Target: Blue (type 1) copper domain-containing protein from Hyphomicrobiales: MRPYVLAACLTVMPLTAAYADAVEVVATPASASGEITEIAIKDMAYGPANVKVKRGTIVRWKNDDEVAHNVQLRGGPAKGWDKAQGPMLNKDESYALKFNEAGSYKYICTPHSIAMKGEVIVE

Starting nanobody, numbered sequentially: QVQLVESGGGLVQAGGSLRLSCAASGFNLKEKDLHWYRQAPGKEREWVAAIFGKGGDTHYADSVKGRFTISRDNAKNTVYLQMNSLKPEDTAVYYCNVVLKRRGGKIEAYWGQGTQVTVSS

Predicted structure:
């Protein structure tokens, strides 16, 4: 029947992009917009090391050290996530994650894990 | 005295290979993380690769994945960077780096003096 055009449009949608992951990698960290919490990476440390944010907040790390650093999520809703280990950031490079699910997200710098730990608490 | 000494650089044609060495002294390489960085003329130093001391895991910058391999020989207290399929963009001074926790809890980064790699087209 020709009057049922509306039903055909709903059957083709790609679903993999429609669900929200607990955490999303922000593709263009430097130009991200919205609610952003900034964390500096300096002197082998995250500053601030502990932050509390609301769901949907973007957390953006910027490396101010000459030594490269990253962010590797180690717990919370991101446990077992295949993108939990972020890329190594050279000086002045940024990385950003959008946190959609409430929980405690502990993280480290992968090669400097003894000295460099942090936590994002999402409410 | 902590020292890192790089060697094995040189001139090579595009598509060629080189193996860099980083000889460590003044500390035991075993269970330490070693890193390679490079600095091209007029550019900031950039991270290239790492090998963890514990577990031996390796990590690479996207620009070198599949072409470079980092490895370690604990008996020689030396880390290697095997560089294959070299490109003109790989031309740089290559440095090795370690971060150590010293007596008193201070964390310090140590660098070698570098070795030049030049890739001609």

All structures and interface effects described here are computed, not measured.

## Position 34

Problem: What does L34→D do in the binder's CDR1?

Solution: It is predicted to be damaging. L34 has no steady target contact, yet the mutant cannot be docked confidently. Contacts do not explain this.

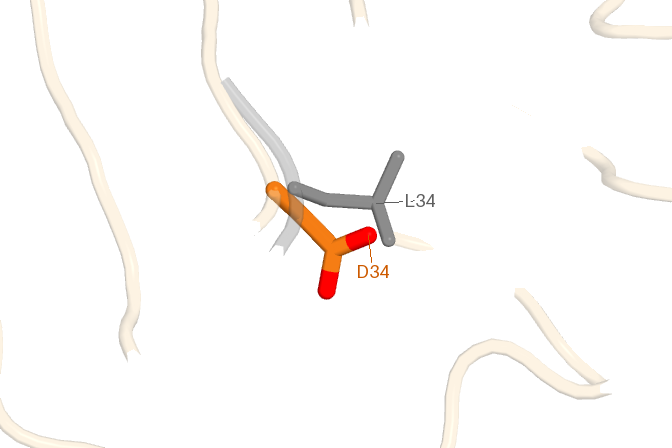
L34→D, with no target residue near enough to draw; close-ups show old side chains gray, new ones orange and target residues blue. Dashes in these pictures mark polar contacts in a single prediction; the text follows the consensus of the predictions, so the two can differ.

## Position 59

Problem: How does H59→N in CDR2 fare?

Solution: The mutant is inferior by the score. H59 hydrogen-bonds to target Q85, which the shorter asparagine only grazes. Losing that bond may outweigh new packing between binder D33 and target P111.

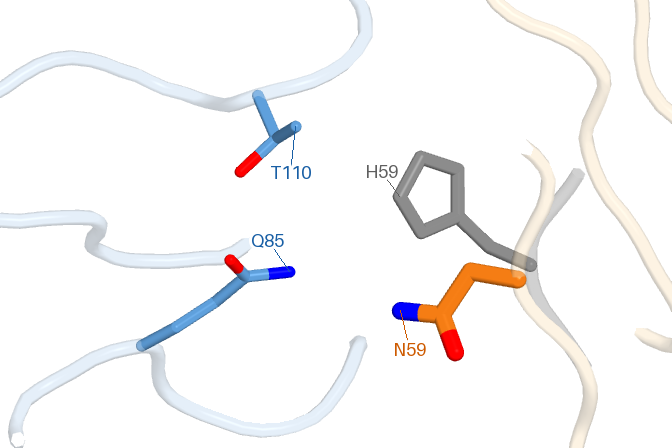
H59→N beside target Q85 and T110.

## Positions 52 and 99

Problem: What follows from F52→W + V99→M, in CDR2 and CDR3?

Solution: The pair is predicted to be damaging. W52 keeps phenylalanine's packing on target T110 and P111 and adds a hydrogen bond to the T110 backbone. M99 retains target M44 but trades H112 for V67, which binder Y37 and W111 also reach. Extra contacts evidently need not mean a better fit.

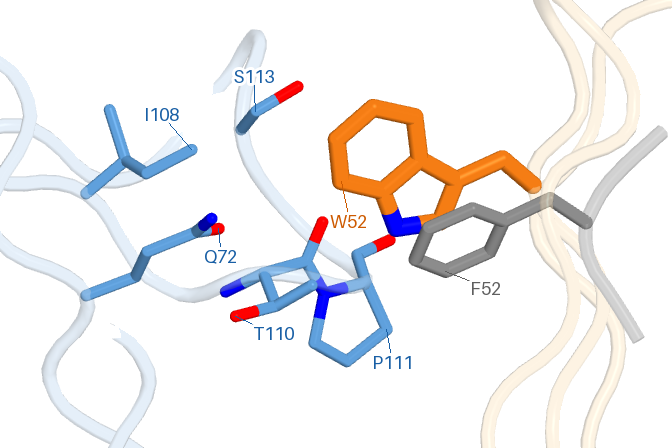
F52→W near target T110, P111 and S113.

## Position 33

Problem: What happens with D33→L in CDR1?

Solution: This mutant is inferior by the score. Leucine rests against target P111, which aspartate only brushes, so the contacts leave the setback unexplained.

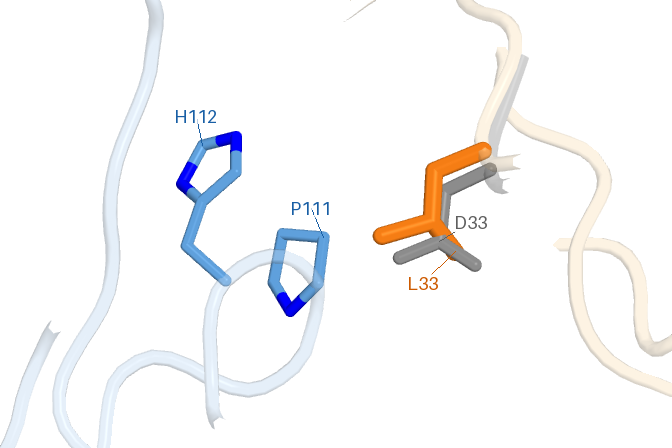
D33→L beside target P111 and H112.

## Positions 28 and 107

Problem: How does N28→S + I107→Y, in CDR1 and CDR3, compare?

Solution: It is predicted to be advantageous and becomes the baseline. Position 28 has no lasting target contact either way. Y107 keeps isoleucine's contact with target M44 and adds A115. A broad ring plausibly covers this nonpolar patch better, though neither mutation is tested alone.

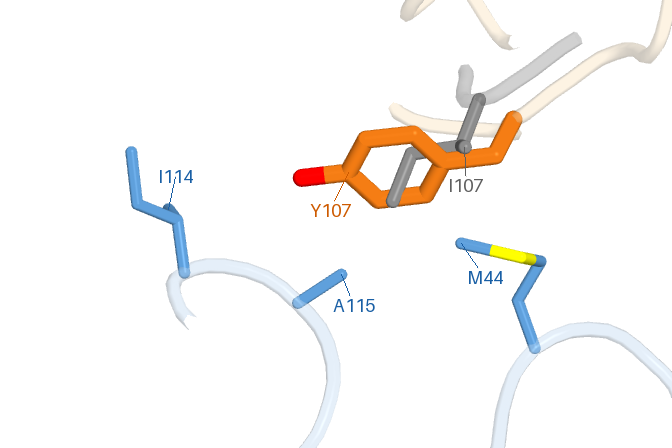
I107→Y near target M44, I114 and A115.

## Positions 52 and 97

Problem: What does F52→Y + N97→K do, in CDR2 and CDR3?

Solution: The mutant is far inferior by the score, with no reliable pose. In the baseline, F52 lies against target T110 and P111, and N97 skims target V67. A long, charged lysine may suit that nonpolar neighbor poorly, but the blame cannot be separated.

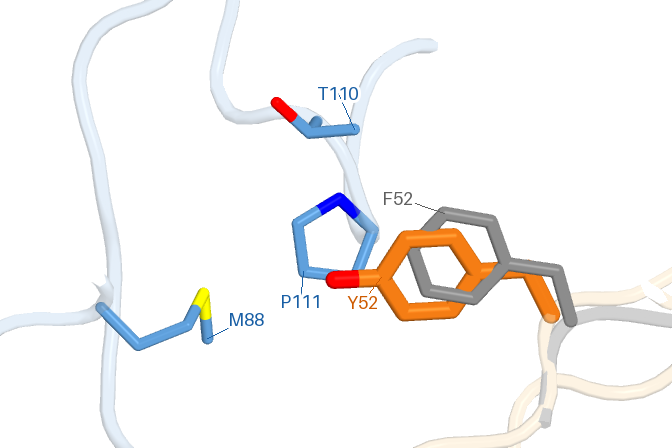
F52→Y overlaid on the earlier pose, near target M88, T110 and P111.

## Positions 99 and 107

Problem: What comes of V99→L + Y107→W, both in CDR3?

Solution: Together they are predicted to be damaging. The baseline's V99 touches target M44 and V67, whereas leucine touches M44 and H112. W107 keeps tyrosine's partners, target M44 and A115. Either larger side chain could be straining the fit.

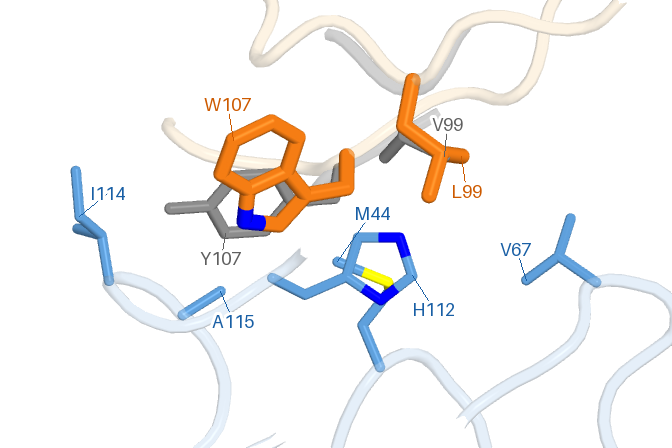
V99→L + Y107→W among target M44, V67, H112 and A115.

## Position 107

Problem: What is the effect of Y107→F in CDR3?

Solution: It is predicted to be tolerated, and the baseline keeps tyrosine. Phenylalanine covers the same target residues, M44 and A115, while binder D33 gains contact with target P111. The hydroxyl appears dispensable.

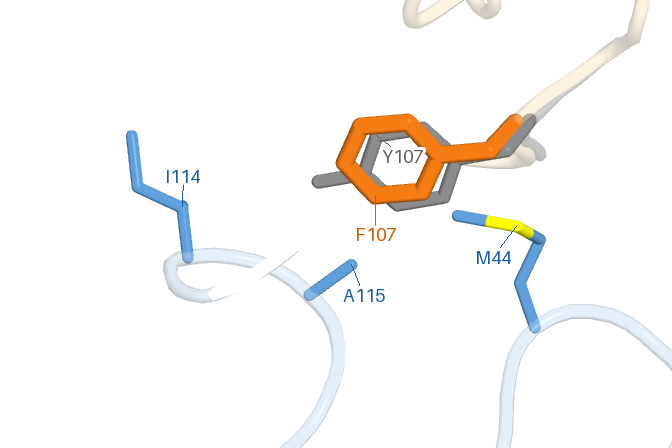
Y107→F beside target M44, I114 and A115.

## Position 109

Problem: Where does A109→I in CDR3 leave the design?

Solution: The mutant is about level by the score and is not kept. Alanine scarcely reaches target V67, while isoleucine packs against both E66 and V67. Binder V99 loses V67, so the changes may cancel.

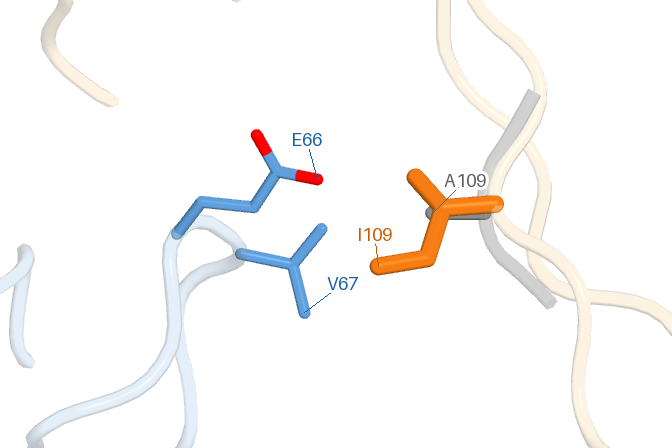
A109→I beside target E66 and V67.

## Position 99

Problem: How does V99→E in CDR3 turn out?

Solution: It is predicted to be severely damaging. Valine nestles against target M44 and V67, but with glutamate no dependable pose emerges. Burying a charge against these hydrophobic side chains is probably costly.

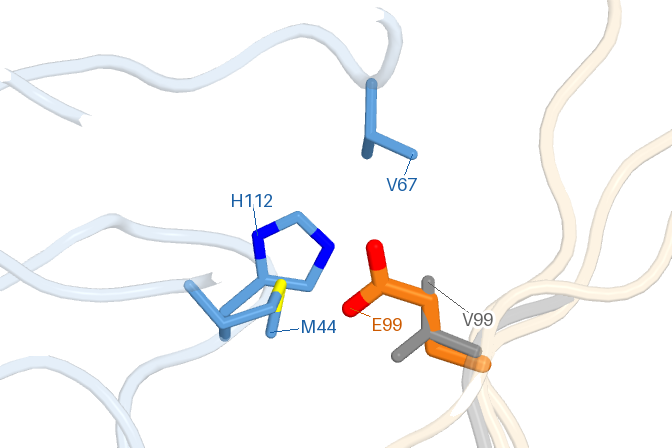
V99→E overlaid on the earlier pose, near target M44, V67 and H112.

## Position 33 again

Problem: What does D33→F do in CDR1?

Solution: This mutant is superior by the score and becomes the baseline. The ring packs against target P111, which aspartate hardly meets, while binder F52 loses target T110 and P111. Since leucine fared poorly here, aromatic shape may matter more than hydrophobicity alone.

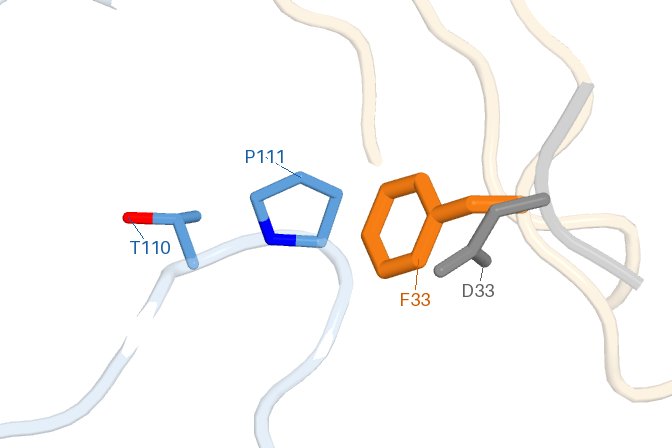
D33→F beside target T110 and P111.

## Positions 33 and 99

Problem: What results from F33→M + V99→F, in CDR1 and CDR3?

Solution: The pair is predicted to be severely damaging. M33 keeps target P111 and adds H112, while F99 retains valine's partners, target M44 and V67. Binder H35 gains a hydrogen bond to target H112, and binder Y37 and F52 pick up target V67 and T110, respectively. These gains do not explain the result; losing the ring at 33 or crowding 99 might.

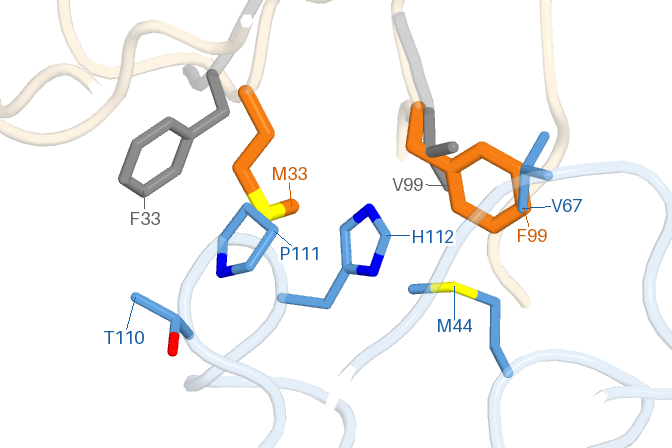
F33→M + V99→F among target M44, V67, P111 and H112.

## Positions 29 and 100

Problem: How does L29→S + L100→I, in CDR1 and CDR3, fare?

Solution: It is predicted to be advantageous, and both mutations join the baseline. Neither position steadily touches the target before or after, yet the interface shifts. Binder F33 moves from target P111 to M44, H112 and I114. Binder H35 also loses P111, and H59 loses its bond to target Q85. Either mutation may act indirectly through loop shape.

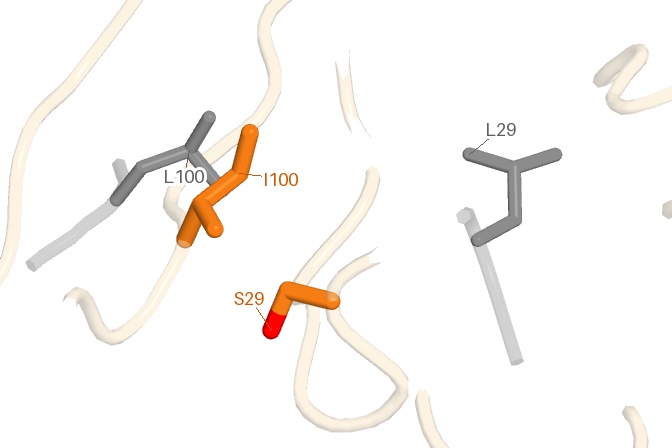
L29→S + L100→I, with the old binder overlaid on the new pose and no target residue near enough to draw.

## Positions 52 and 99 again

Problem: What does F52→Y + V99→I bring, in CDR2 and CDR3?

Solution: The mutant is inferior by the score. Position 52 stays on target I114, and 99 on target M44 and V67. Unchanged partners offer no explanation, though isoleucine's extra bulk may fit poorly.

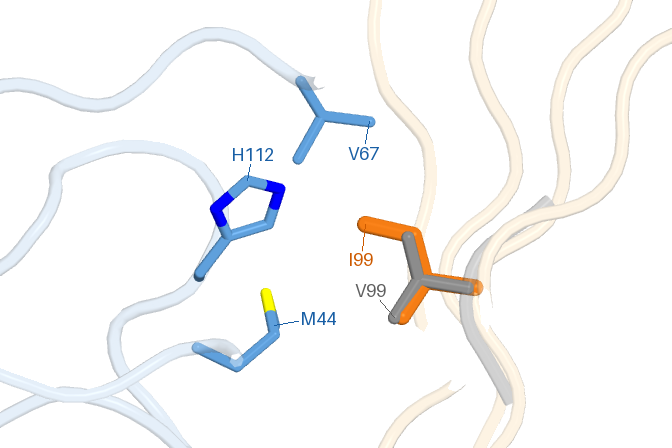
V99→I near target M44, V67 and H112.

## Positions 34 and 52

Problem: What happens with L34→D + F52→Y, in CDR1 and CDR2?

Solution: The pair is predicted to be tolerated, leaving the baseline unchanged. Position 34 still lacks steady target contact, Y52 keeps target I114, and binder E31 gains I114. The earlier harm from L34→D thus seems to depend on context, and suspicion in the previous mutant leans toward V99→I.

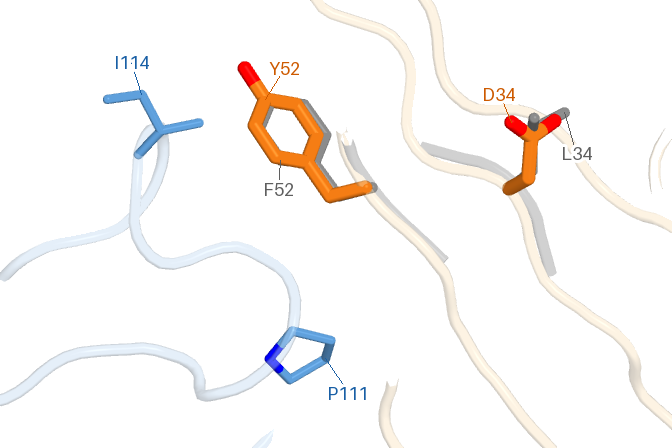
L34→D + F52→Y with target P111 and I114.

## What the target wants

The best design carries N28→S + L29→S + D33→F + L100→I + Y107→F's parent mutation, I107→Y. It is far superior to the start by the score, with a confidently predicted interface.

Final sequence: QVQLVESGGGLVQAGGSLRLSCAASGFSSKEKFLHWYRQAPGKEREWVAAIFGKGGDTHYADSVKGRFTISRDNAKNTVYLQMNSLKPEDTAVYYCNVVIKRRGGKYEAYWGQGTQVTVSS

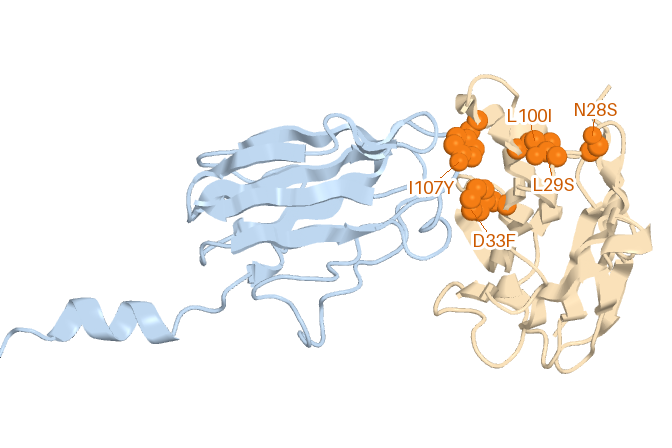
The final complex, with the target pale blue, the binder pale orange and mutated side chains as orange spheres.

The predictions favor aromatic rings against the target's largely nonpolar loops. Binder F33 covers target M44, H112, I114 and A115, while tyrosine or phenylalanine at 107 covers M44 and A115. Position 99 favors small, hydrophobic valine against target M44 and V67. Every mutant replacing it fares worse, although only glutamate is tested alone.

Around this core, binder H35 hydrogen-bonds to target H112, F52 meets I114, and H59 rests on T110 and P111. In the binder's framework, Y37 hydrogen-bonds to the target's A68 backbone, W111 contacts E66, and W47 packs against A68 and M88 with a backbone hydrogen bond to N90.

The predictions argue against charge at 99, leucine at 33 and asparagine at 59, and less certainly against bulk at 99 or lysine at 97. They also discourage judging by added contacts alone, since residues away from the target can alter the modelled fit.